# Fitting a helical minibinder to a Treponema LuxR-family regulator

The surface covered by the binder lay in the N-terminal part of a LuxR-family regulatory protein from Treponema. It was a mostly helical patch of leucine, isoleucine and aromatic side chains, bordered by lysines and asparagines. The starting design, a 66-residue minibinder, laid two helices across it.

Target sequence: MLNNSEWEEIKIDLISLYNKKNNSSSEEIENQLLKLLVNNNKIEKLDEKLPAIQIKYILSDREIEVIKKLIDGRTNLEISESLAISISTVKKHIYNIFNKTGVSSRTQLLNLVYNIQLD

Starting binder sequence: SGEEQARQAAEVAELARMAMDALLADGDTSPENRELQRRLMSILRELVRRAPTPEMQEIYDELARQ

Predicted complex (target, then binder):
């Protein structure tokens, strides 16, 4: 028997193994993995975790909005429609987010948000 | 609840199969890939012990044969 936190930790670990091997799989596959993780995952203390990450990595308000969509498993197209910006602008935001946070995939970003220390 | 456990186990089994297929796909024998396989094996052993399903057992058995 596992509690919800244990199930989520295992899912994150499995996605991390997959992503380490594939060195950033296609966006569609990565989004499918994120959606599987998110279906039963509510990131606890998200209201505290997103500001902490914004401060730690010096992210703009727009970049935080994009992160919210990414951890929900939305595609670049869905993000562009939701925020009323071009797909190329979404890609630029994602590139900047990845550079600032030191991750190389959407799943690594989810892991970073999930695991951030709230000291 | 047993229904929630079954749903969680099915999602985890799907992720575990995707991870296993990726780790095995190209015949990679590097120490790094072997370490990833050992980590997956450790996760699967715990899952079979704590949340057994036929699908989880099949994935465990397949990886153990590698």
């Amino acid at each position: 028997m596992l509690n919800n936190s244990e199930w989520e930790e295992i899912k994150i670990d499995l996605i991390s193994l997959y992503n380490k091997k594939n060195n950033s799989s296609s966006e569609e596959i990565e989004n499918q993995l994120l959606k599987l993780l998110v279906n039963n995952n509510k990131i606890e203390k998200l209201d505290e975790k997103l500001p902490a990450i914004q401060i730690k990595y010096i992210l703009s308000d727009r970049e935080i909005e994009v992160i919210k969509k990414l951890i929900d498993g939305r595609t670049n197209l869905e993000i562009s429609e939701s925020l009323a910006i071009s797909i190329s602008t979404v890609k630029k935001h994602i590139y900047n987010i990845f550079n600032k946070t030191g991750v190389s995939s959407r799943t690594q970003l989810l892991n970073l948000v999930y695991n951030i220390q709230l000291d | 609840s047993g229904e929630e456990q079954a749903r969680q186990a099915a999602e985890v089994a799907e992720l575990a199969r995707m991870a296993m297929d990726a780790l095995l796909a190209d015949g990679d024998t590097s120490p790094e890939n072997r370490e990833l396989q050992r980590r997956l094996m450790s996760i699967l052993r715990e899952l079979v012990r704590r949340a057994p399903t036929p699908e989880m057992q099949e994935i465990y058995d397949e990886l153990a044969r590698q």

The binder's first helix ran past target W7, K11, L14 and Y18, while its second lay against target I10, L14 and L17. The loop between them approached target K21. All structures and binding outcomes here were predicted by computer, not measured. Each trial mutated the working design, meaning the best design up to that point, and was compared with it.

## Trial 1: L15V and I43Y

Checked in silico, L15V with I43Y looked like a downgrade. Binder L15, in the first helix, had nestled among target K11, L14, I15 and L36, and binder I43, in the second, had touched target L14. The variant could not be placed reliably on the target. Valine may have been too short or tyrosine too bulky, but the two effects could not be separated. Both mutations were dropped.

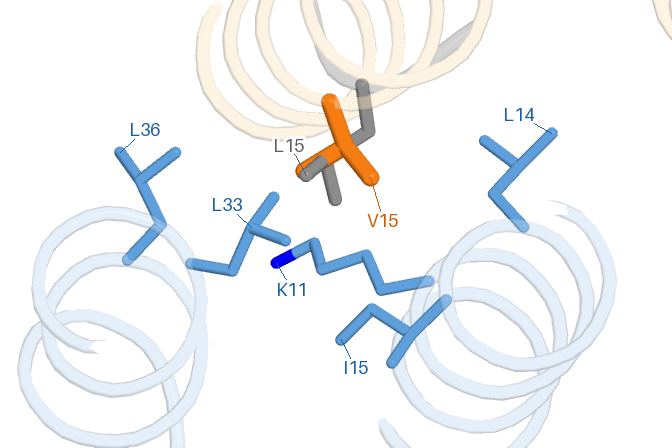
L15V is shown beside target K11, L14, I15, L33 and L36, with the old side chain gray, the new one orange and target residues blue, as in all the close-ups. In every panel, a dashed line is a polar contact in that particular model; the description keeps to bonds found in a majority of the models.

## Trial 2: E11D

When E11D was applied, binding was predicted to strengthen. The glutamate in the first helix had formed a salt bridge with target K11 and a hydrogen bond with N40. Aspartate kept the bridge, hydrogen-bonded to target N39 instead and lay against L36. Nearby, binder E14 and M18 reached target Q32, and binder L15 reached L33. Keeping the charge on a side chain one carbon shorter may have let the helix settle closer. E11D entered the working design.

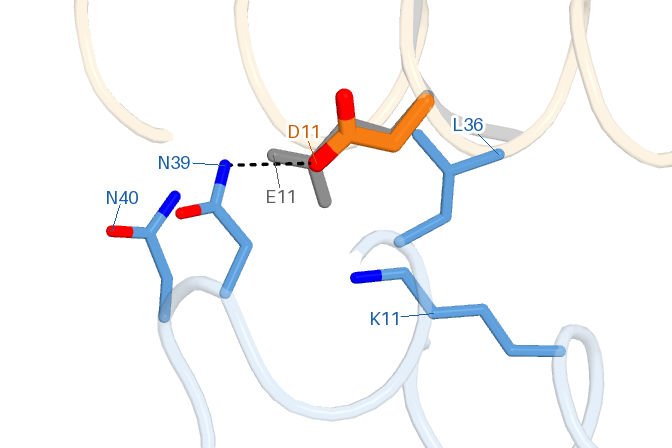
E11D is shown with target K11, L36, N39 and N40.

## Trial 3: D28W and I43L

With D28W and I43L, predicted affinity decreased sharply. Binder D28, in the connecting loop, had paired with target K21, whereas tryptophan found no lasting partner. Leucine at binder position 43 kept the contact with target L14 and added D13, and binder D26, N33 and L36 made new contacts with target K21. A large aromatic group left without a partner may have been costly, though neither mutation was tested alone. Neither was kept.

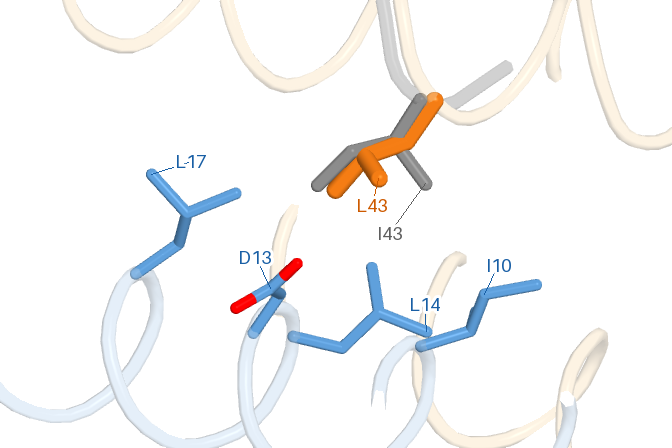
I43L is shown with target I10, D13, L14 and L17.

## Trial 4: L15F

For the L15F variant, computed affinity was far lower than for the working design. The binder's leucine had occupied a largely hydrophobic hollow lined by target K11, L14, I15, L33 and L36. With phenylalanine, no dependable arrangement of the complex emerged. Both residues are hydrophobic, so the likely problem was shape, with a broad, rigid ring too large for the space. Leucine stayed.

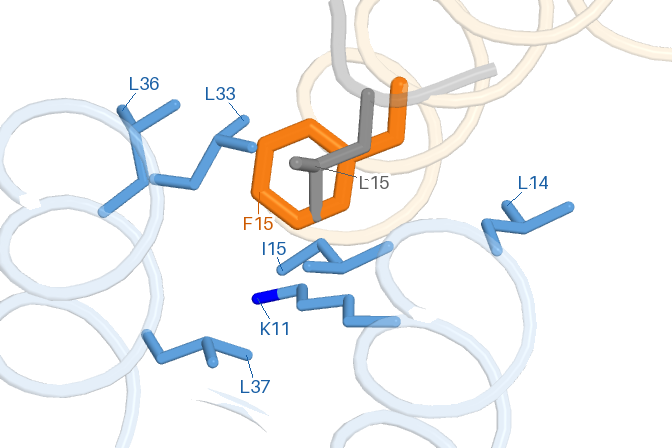
L15F is shown with target K11, L14, I15, L33, L36 and L37.

## Trial 5: L36N

When the binder carried L36N, its predicted affinity held roughly steady. Binder L36, in the second helix, had rested against target L17 and K20, and the smaller, polar asparagine touched only L17. Binder A19 gained contact with target Y18, while binder M18 lost Q32. These shifts may have offset one another, and the working design was left unchanged.

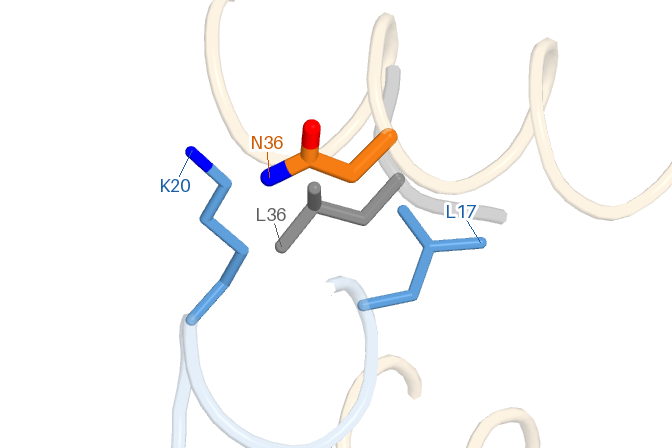
L36N is shown with target L17 and K20.

## Trial 6: L15I and M18I

The next model combined L15I with M18I, and the pair appeared to enhance binding. Binder I15 still met target K11, L14, L33 and L36, though no longer target I15. Binder I18 kept methionine's contacts with target Q32 and L33 and added Y18.

Elsewhere, binder D11 gained a hydrogen bond to target N40, and binder L47 reached W7. Binder A16 drew back from target L14, binder L36 lost L17, and binder R50 lost a backbone hydrogen bond with M1. Compact, branched side chains may have suited this hydrophobic stretch, but the credit belonged to the pair. Both were carried forward.

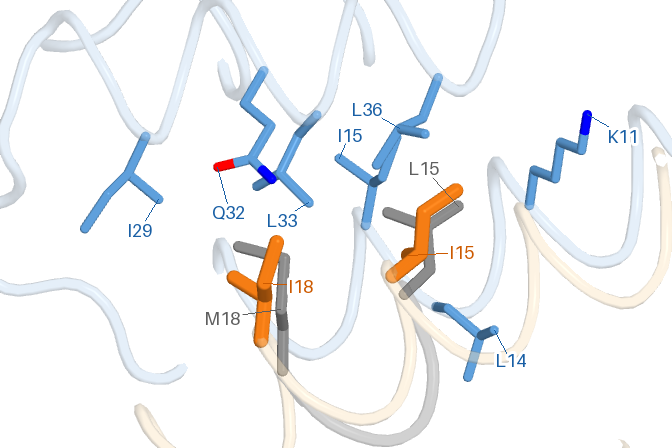
L15I and M18I are shown with target K11, L14, I15, I29, Q32, L33 and L36.

## Trial 7: Q8E, I15V and A16G

Evaluated in silico, Q8E, I15V and A16G together looked like a major downgrade. In the first helix, Q8 had lain on target W7 and hydrogen-bonded to K11, I15 had filled the hollow, and A16 had grazed target L14. The variant's position on the target was too uncertain to assign new contacts. Valine offers less packing surface, glycine tends to destabilize helices and glutamate adds a charge, so any of the three could have contributed. All were discarded.

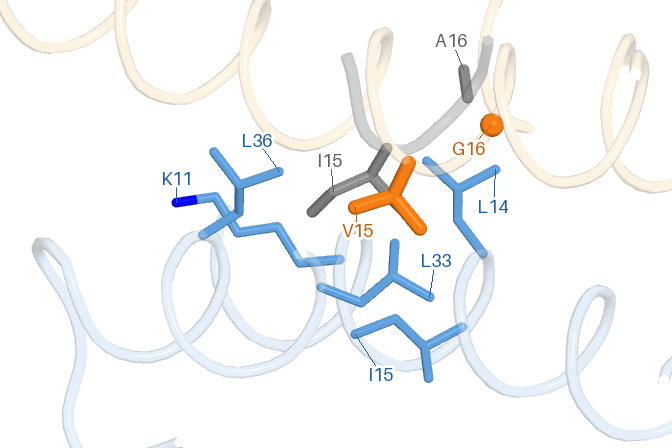
I15V and A16G are shown on the earlier design's pose, with target K11, L14, I15, L33 and L36.

## Trial 8: Q8K

Once Q8K was introduced, binding was expected to weaken. Lysine remained against target W7 but exchanged glutamine's hydrogen bond to K11 for one to N4, and binder A9 also reached W7. Glutamine's amide oxygen can accept a hydrogen bond from target K11, whereas lysine cannot and brings a like charge. That difference plausibly outweighed the new contacts, and Q8 was retained.

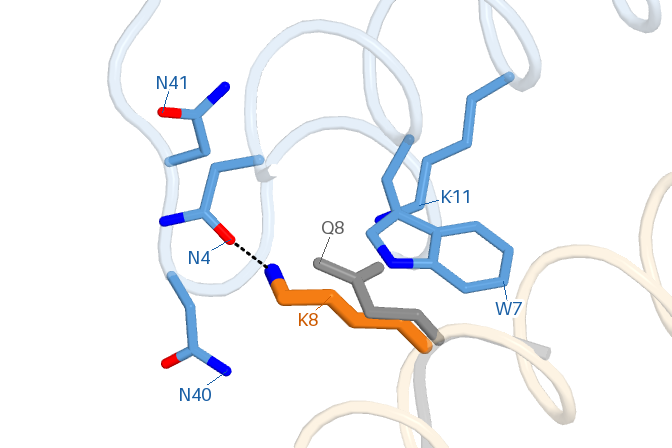
Q8K is shown with target N4, W7, K11, N40 and N41.

## Trial 9: Q5I, D11N and I18F

With Q5I, D11N and I18F in place, predicted affinity fell steeply. Binder Q5 had hydrogen-bonded to target W7 and the backbone of L2, which an isoleucine side chain cannot do. Asparagine removed the charge that binder D11 had offered to target K11, and phenylalanine added bulk where binder I18 had met Y18, Q32 and L33. No trustworthy complex was obtained, so these remained possible causes only. None of the mutations was adopted.

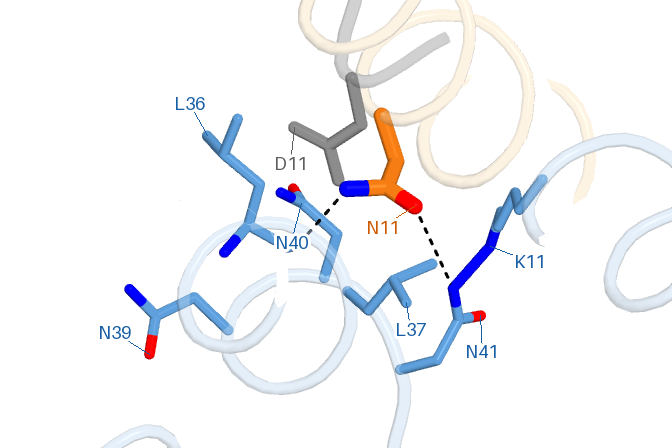
D11N is shown with target K11, L36, L37, N39, N40 and N41.

## Trial 10: I18V

The I18V variant had a computed affinity similar to that of the working design. Valine, one carbon smaller, kept the contact with target L33 but no longer reached Y18 or Q32. Those two contacts therefore seemed to contribute little, provided a hydrophobic group still faced L33. With no clear gain, isoleucine stayed.

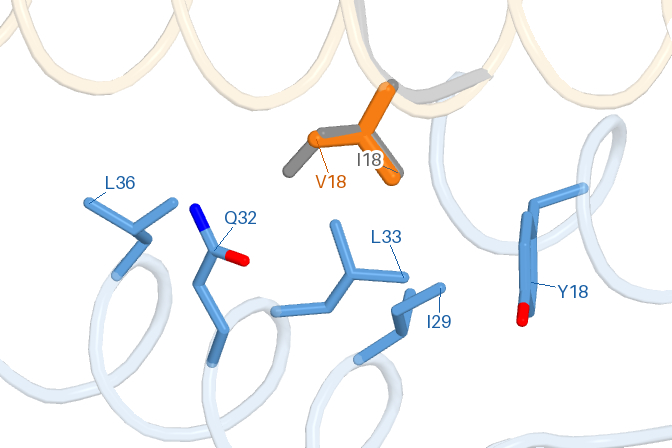
I18V is shown with target Y18, I29, Q32, L33 and L36.

## Trial 11: Q8M

When the binder bore Q8M, its predicted affinity fell. Methionine still lay on target W7, but the hydrogen bond to K11 disappeared. Binder D11 also lost its salt bridge with target K11 and its hydrogen bonds to N39 and N40. New contacts from binder A9, A16 and R50 did not compensate. Together with Q8K, this suggested that glutamine mattered for its polar link to target K11, and it was kept.

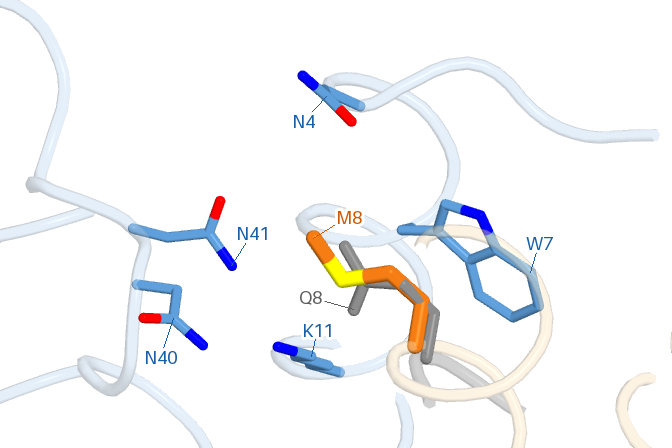
Q8M is shown with target N4, W7, K11, N40 and N41.

## Trial 12: L40Q and R50Q

Modelled together, L40Q and R50Q appeared to impair binding severely. In the second helix, L40 had covered target L17, while R50 had touched target L2 and formed a salt bridge with E6. The variant had no well-defined placement on the target. One mutation made a hydrophobic contact polar and the other removed a complementary charge, and either could have been responsible. Both were rejected.

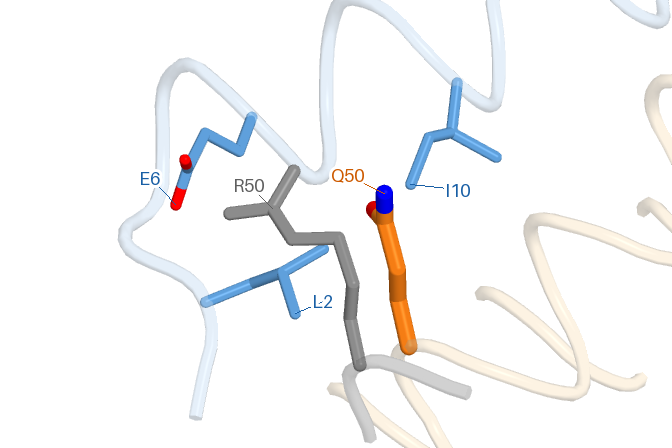
R50Q is shown on the earlier design's pose, with target L2, E6 and I10.

## Trial 13: A16V

Tested in silico, A16V looked like a substantial downgrade. The binder's alanine had only brushed target L14, and with valine the complex could not be modelled with confidence. Valine is bulkier near the backbone and less favorable in helices, so it may have disturbed the shape or seating of the first helix. Alanine remained.

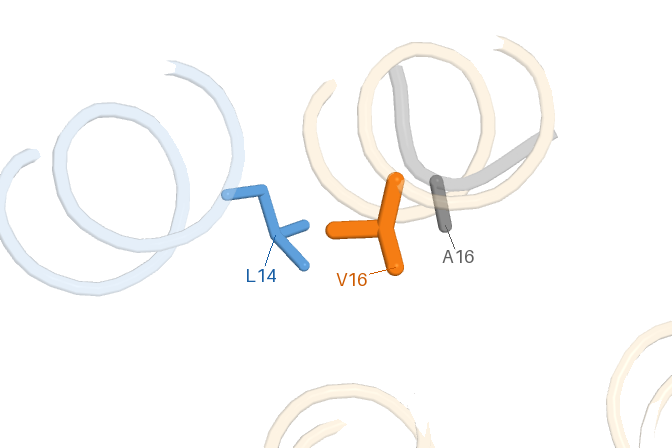
A16V is shown on the earlier design's pose, with target L14.

## Trial 14: L36N

When L36N was applied to the current working design, binding was predicted to strengthen. Binder L36 now touched only target K20, whereas asparagine reached both L17 and K20, and binder A19 again gained Y18. In trial 5, before isoleucine occupied binder positions 15 and 18, the same mutation had made little difference. Its value may therefore have depended on how the first helix sat. L36N was carried forward.

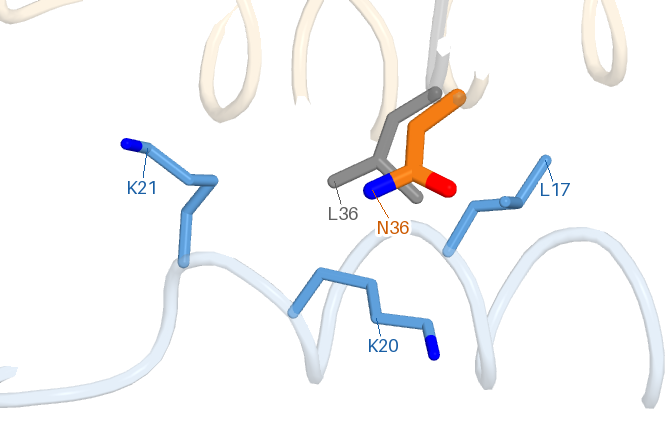
L36N is shown with target L17, K20 and K21.

## Trial 15: Q66N

With Q66N, predicted affinity stayed about where it was. Neither amide made persistent contact with the target from this position at the binder's C-terminus. A conservative change away from the interface had little to act on, and it was not adopted.

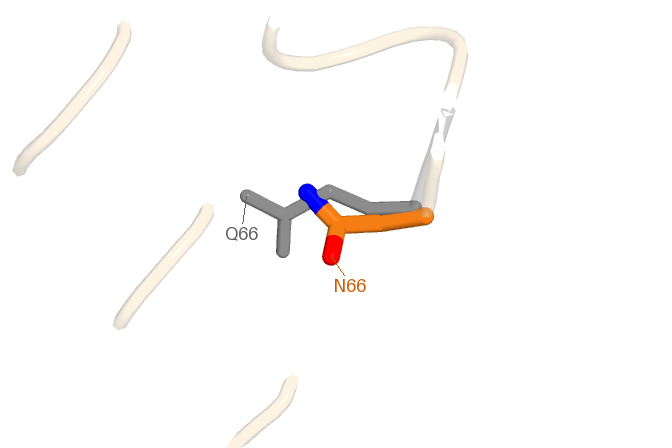
Q66N is shown with no target residue close enough to be drawn.

## Trial 16: A16V

For A16V, now alongside binder N36, computed affinity was far lower than for the working design. This time the contacts could be read. Valine pressed against target L14, but binder D11 lost its salt bridge with K11, binder I18 lost Q32 and binder A19 lost Y18. Losses on both sides of the mutation suggested that the extra bulk had displaced the helix. Alanine was again retained.

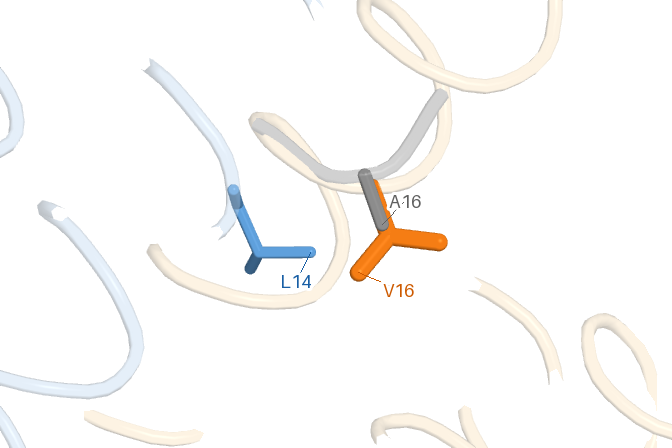
A16V is shown with target L14.

## Trial 17: I43A

When the binder carried I43A, its predicted affinity was essentially unchanged. Isoleucine had touched target D13 and L14, while alanine made no sustained contact, and binder L40 also lost target L14. The contacts did not explain why these losses cost so little. The working design kept I43.

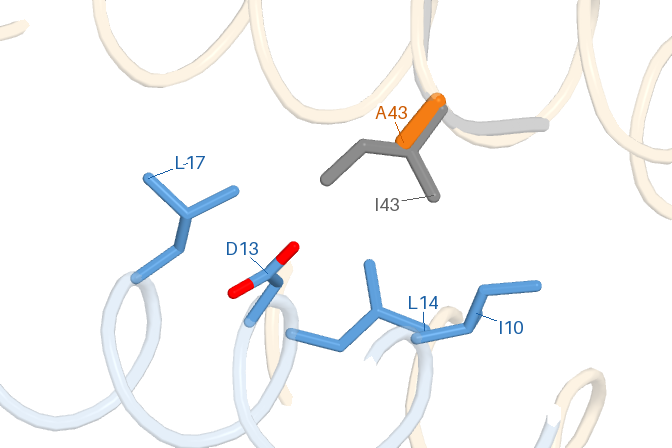
I43A is shown with target I10, D13, L14 and L17.

## Trial 18: E14A, M20K and D28Q

The model combining E14A, M20K and D28Q appeared to enhance binding. Alanine at binder position 14 gave up a hydrogen bond to target Q32 but stayed against L36. Binder position 20 had no stable target contact before or after. In the loop, Q28 traded the salt bridge with target K21 for contact with N22.

Binder A16 and A22 gained target L14 and K21, respectively. Binder Q5 lost its hydrogen bond to target W7, binder A19 lost Y18 and binder L23 lost K21. These exchanges did not clearly account for the gain, and no single mutation could be credited. All three were kept.

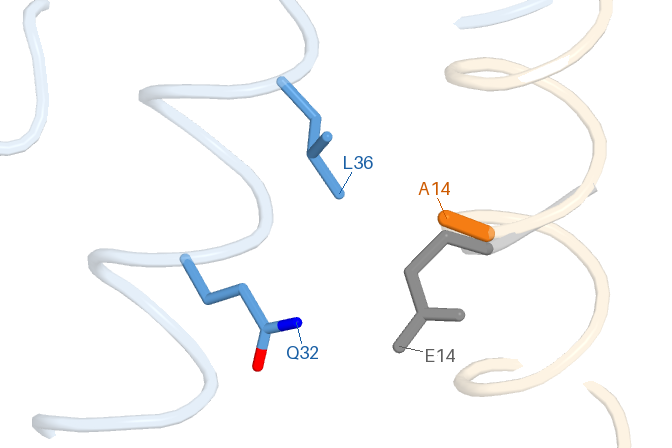
E14A is shown with target Q32 and L36.

## The resulting design and what the target favors

The best design overall came from trial 18 and carried E11D, E14A, L15I, M18I, M20K, D28Q and L36N. It was predicted to bind far better than the starting design, with a confidently modelled interface.

Final binder sequence: SGEEQARQAADVAAIARIAKDALLADGQTSPENRENQRRLMSILRELVRRAPTPEMQEIYDELARQ

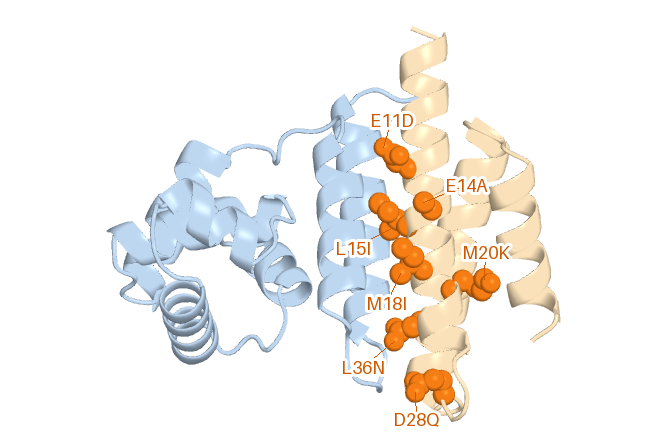
The whole final complex is shown with the target pale blue, the binder pale orange and the side chains that differ from the start as orange spheres.

The predictions favored a closely fitted first helix with polar partners for target K11. Glutamine at binder position 8 did better than lysine or methionine, and aspartate at 11, which also reached target N39 and N40, did better than glutamate. Against target L14, L33 and L36, they favored leucine or isoleucine at binder position 15 and alanine at 16, with isoleucine or valine at 18. Binder Q5 and V12 covered target W7, although their individual contributions were not tested.

On the second helix, the favored design kept binder L40 against target L17, L47 against I10 and R50 paired with E6. Asparagine suited binder position 36 once the isoleucines at 15 and 18 were present. Position 43 tolerated alanine, and the loop's salt bridge from position 28 was not essential.

The clearest things to avoid, according to the predictions, were phenylalanine at binder position 15, valine at 16 and loss of the hydrogen bond from position 8 to target K11. Valine at 15 and the removal of L40 or R50 were also suspect, but were tried only alongside other mutations.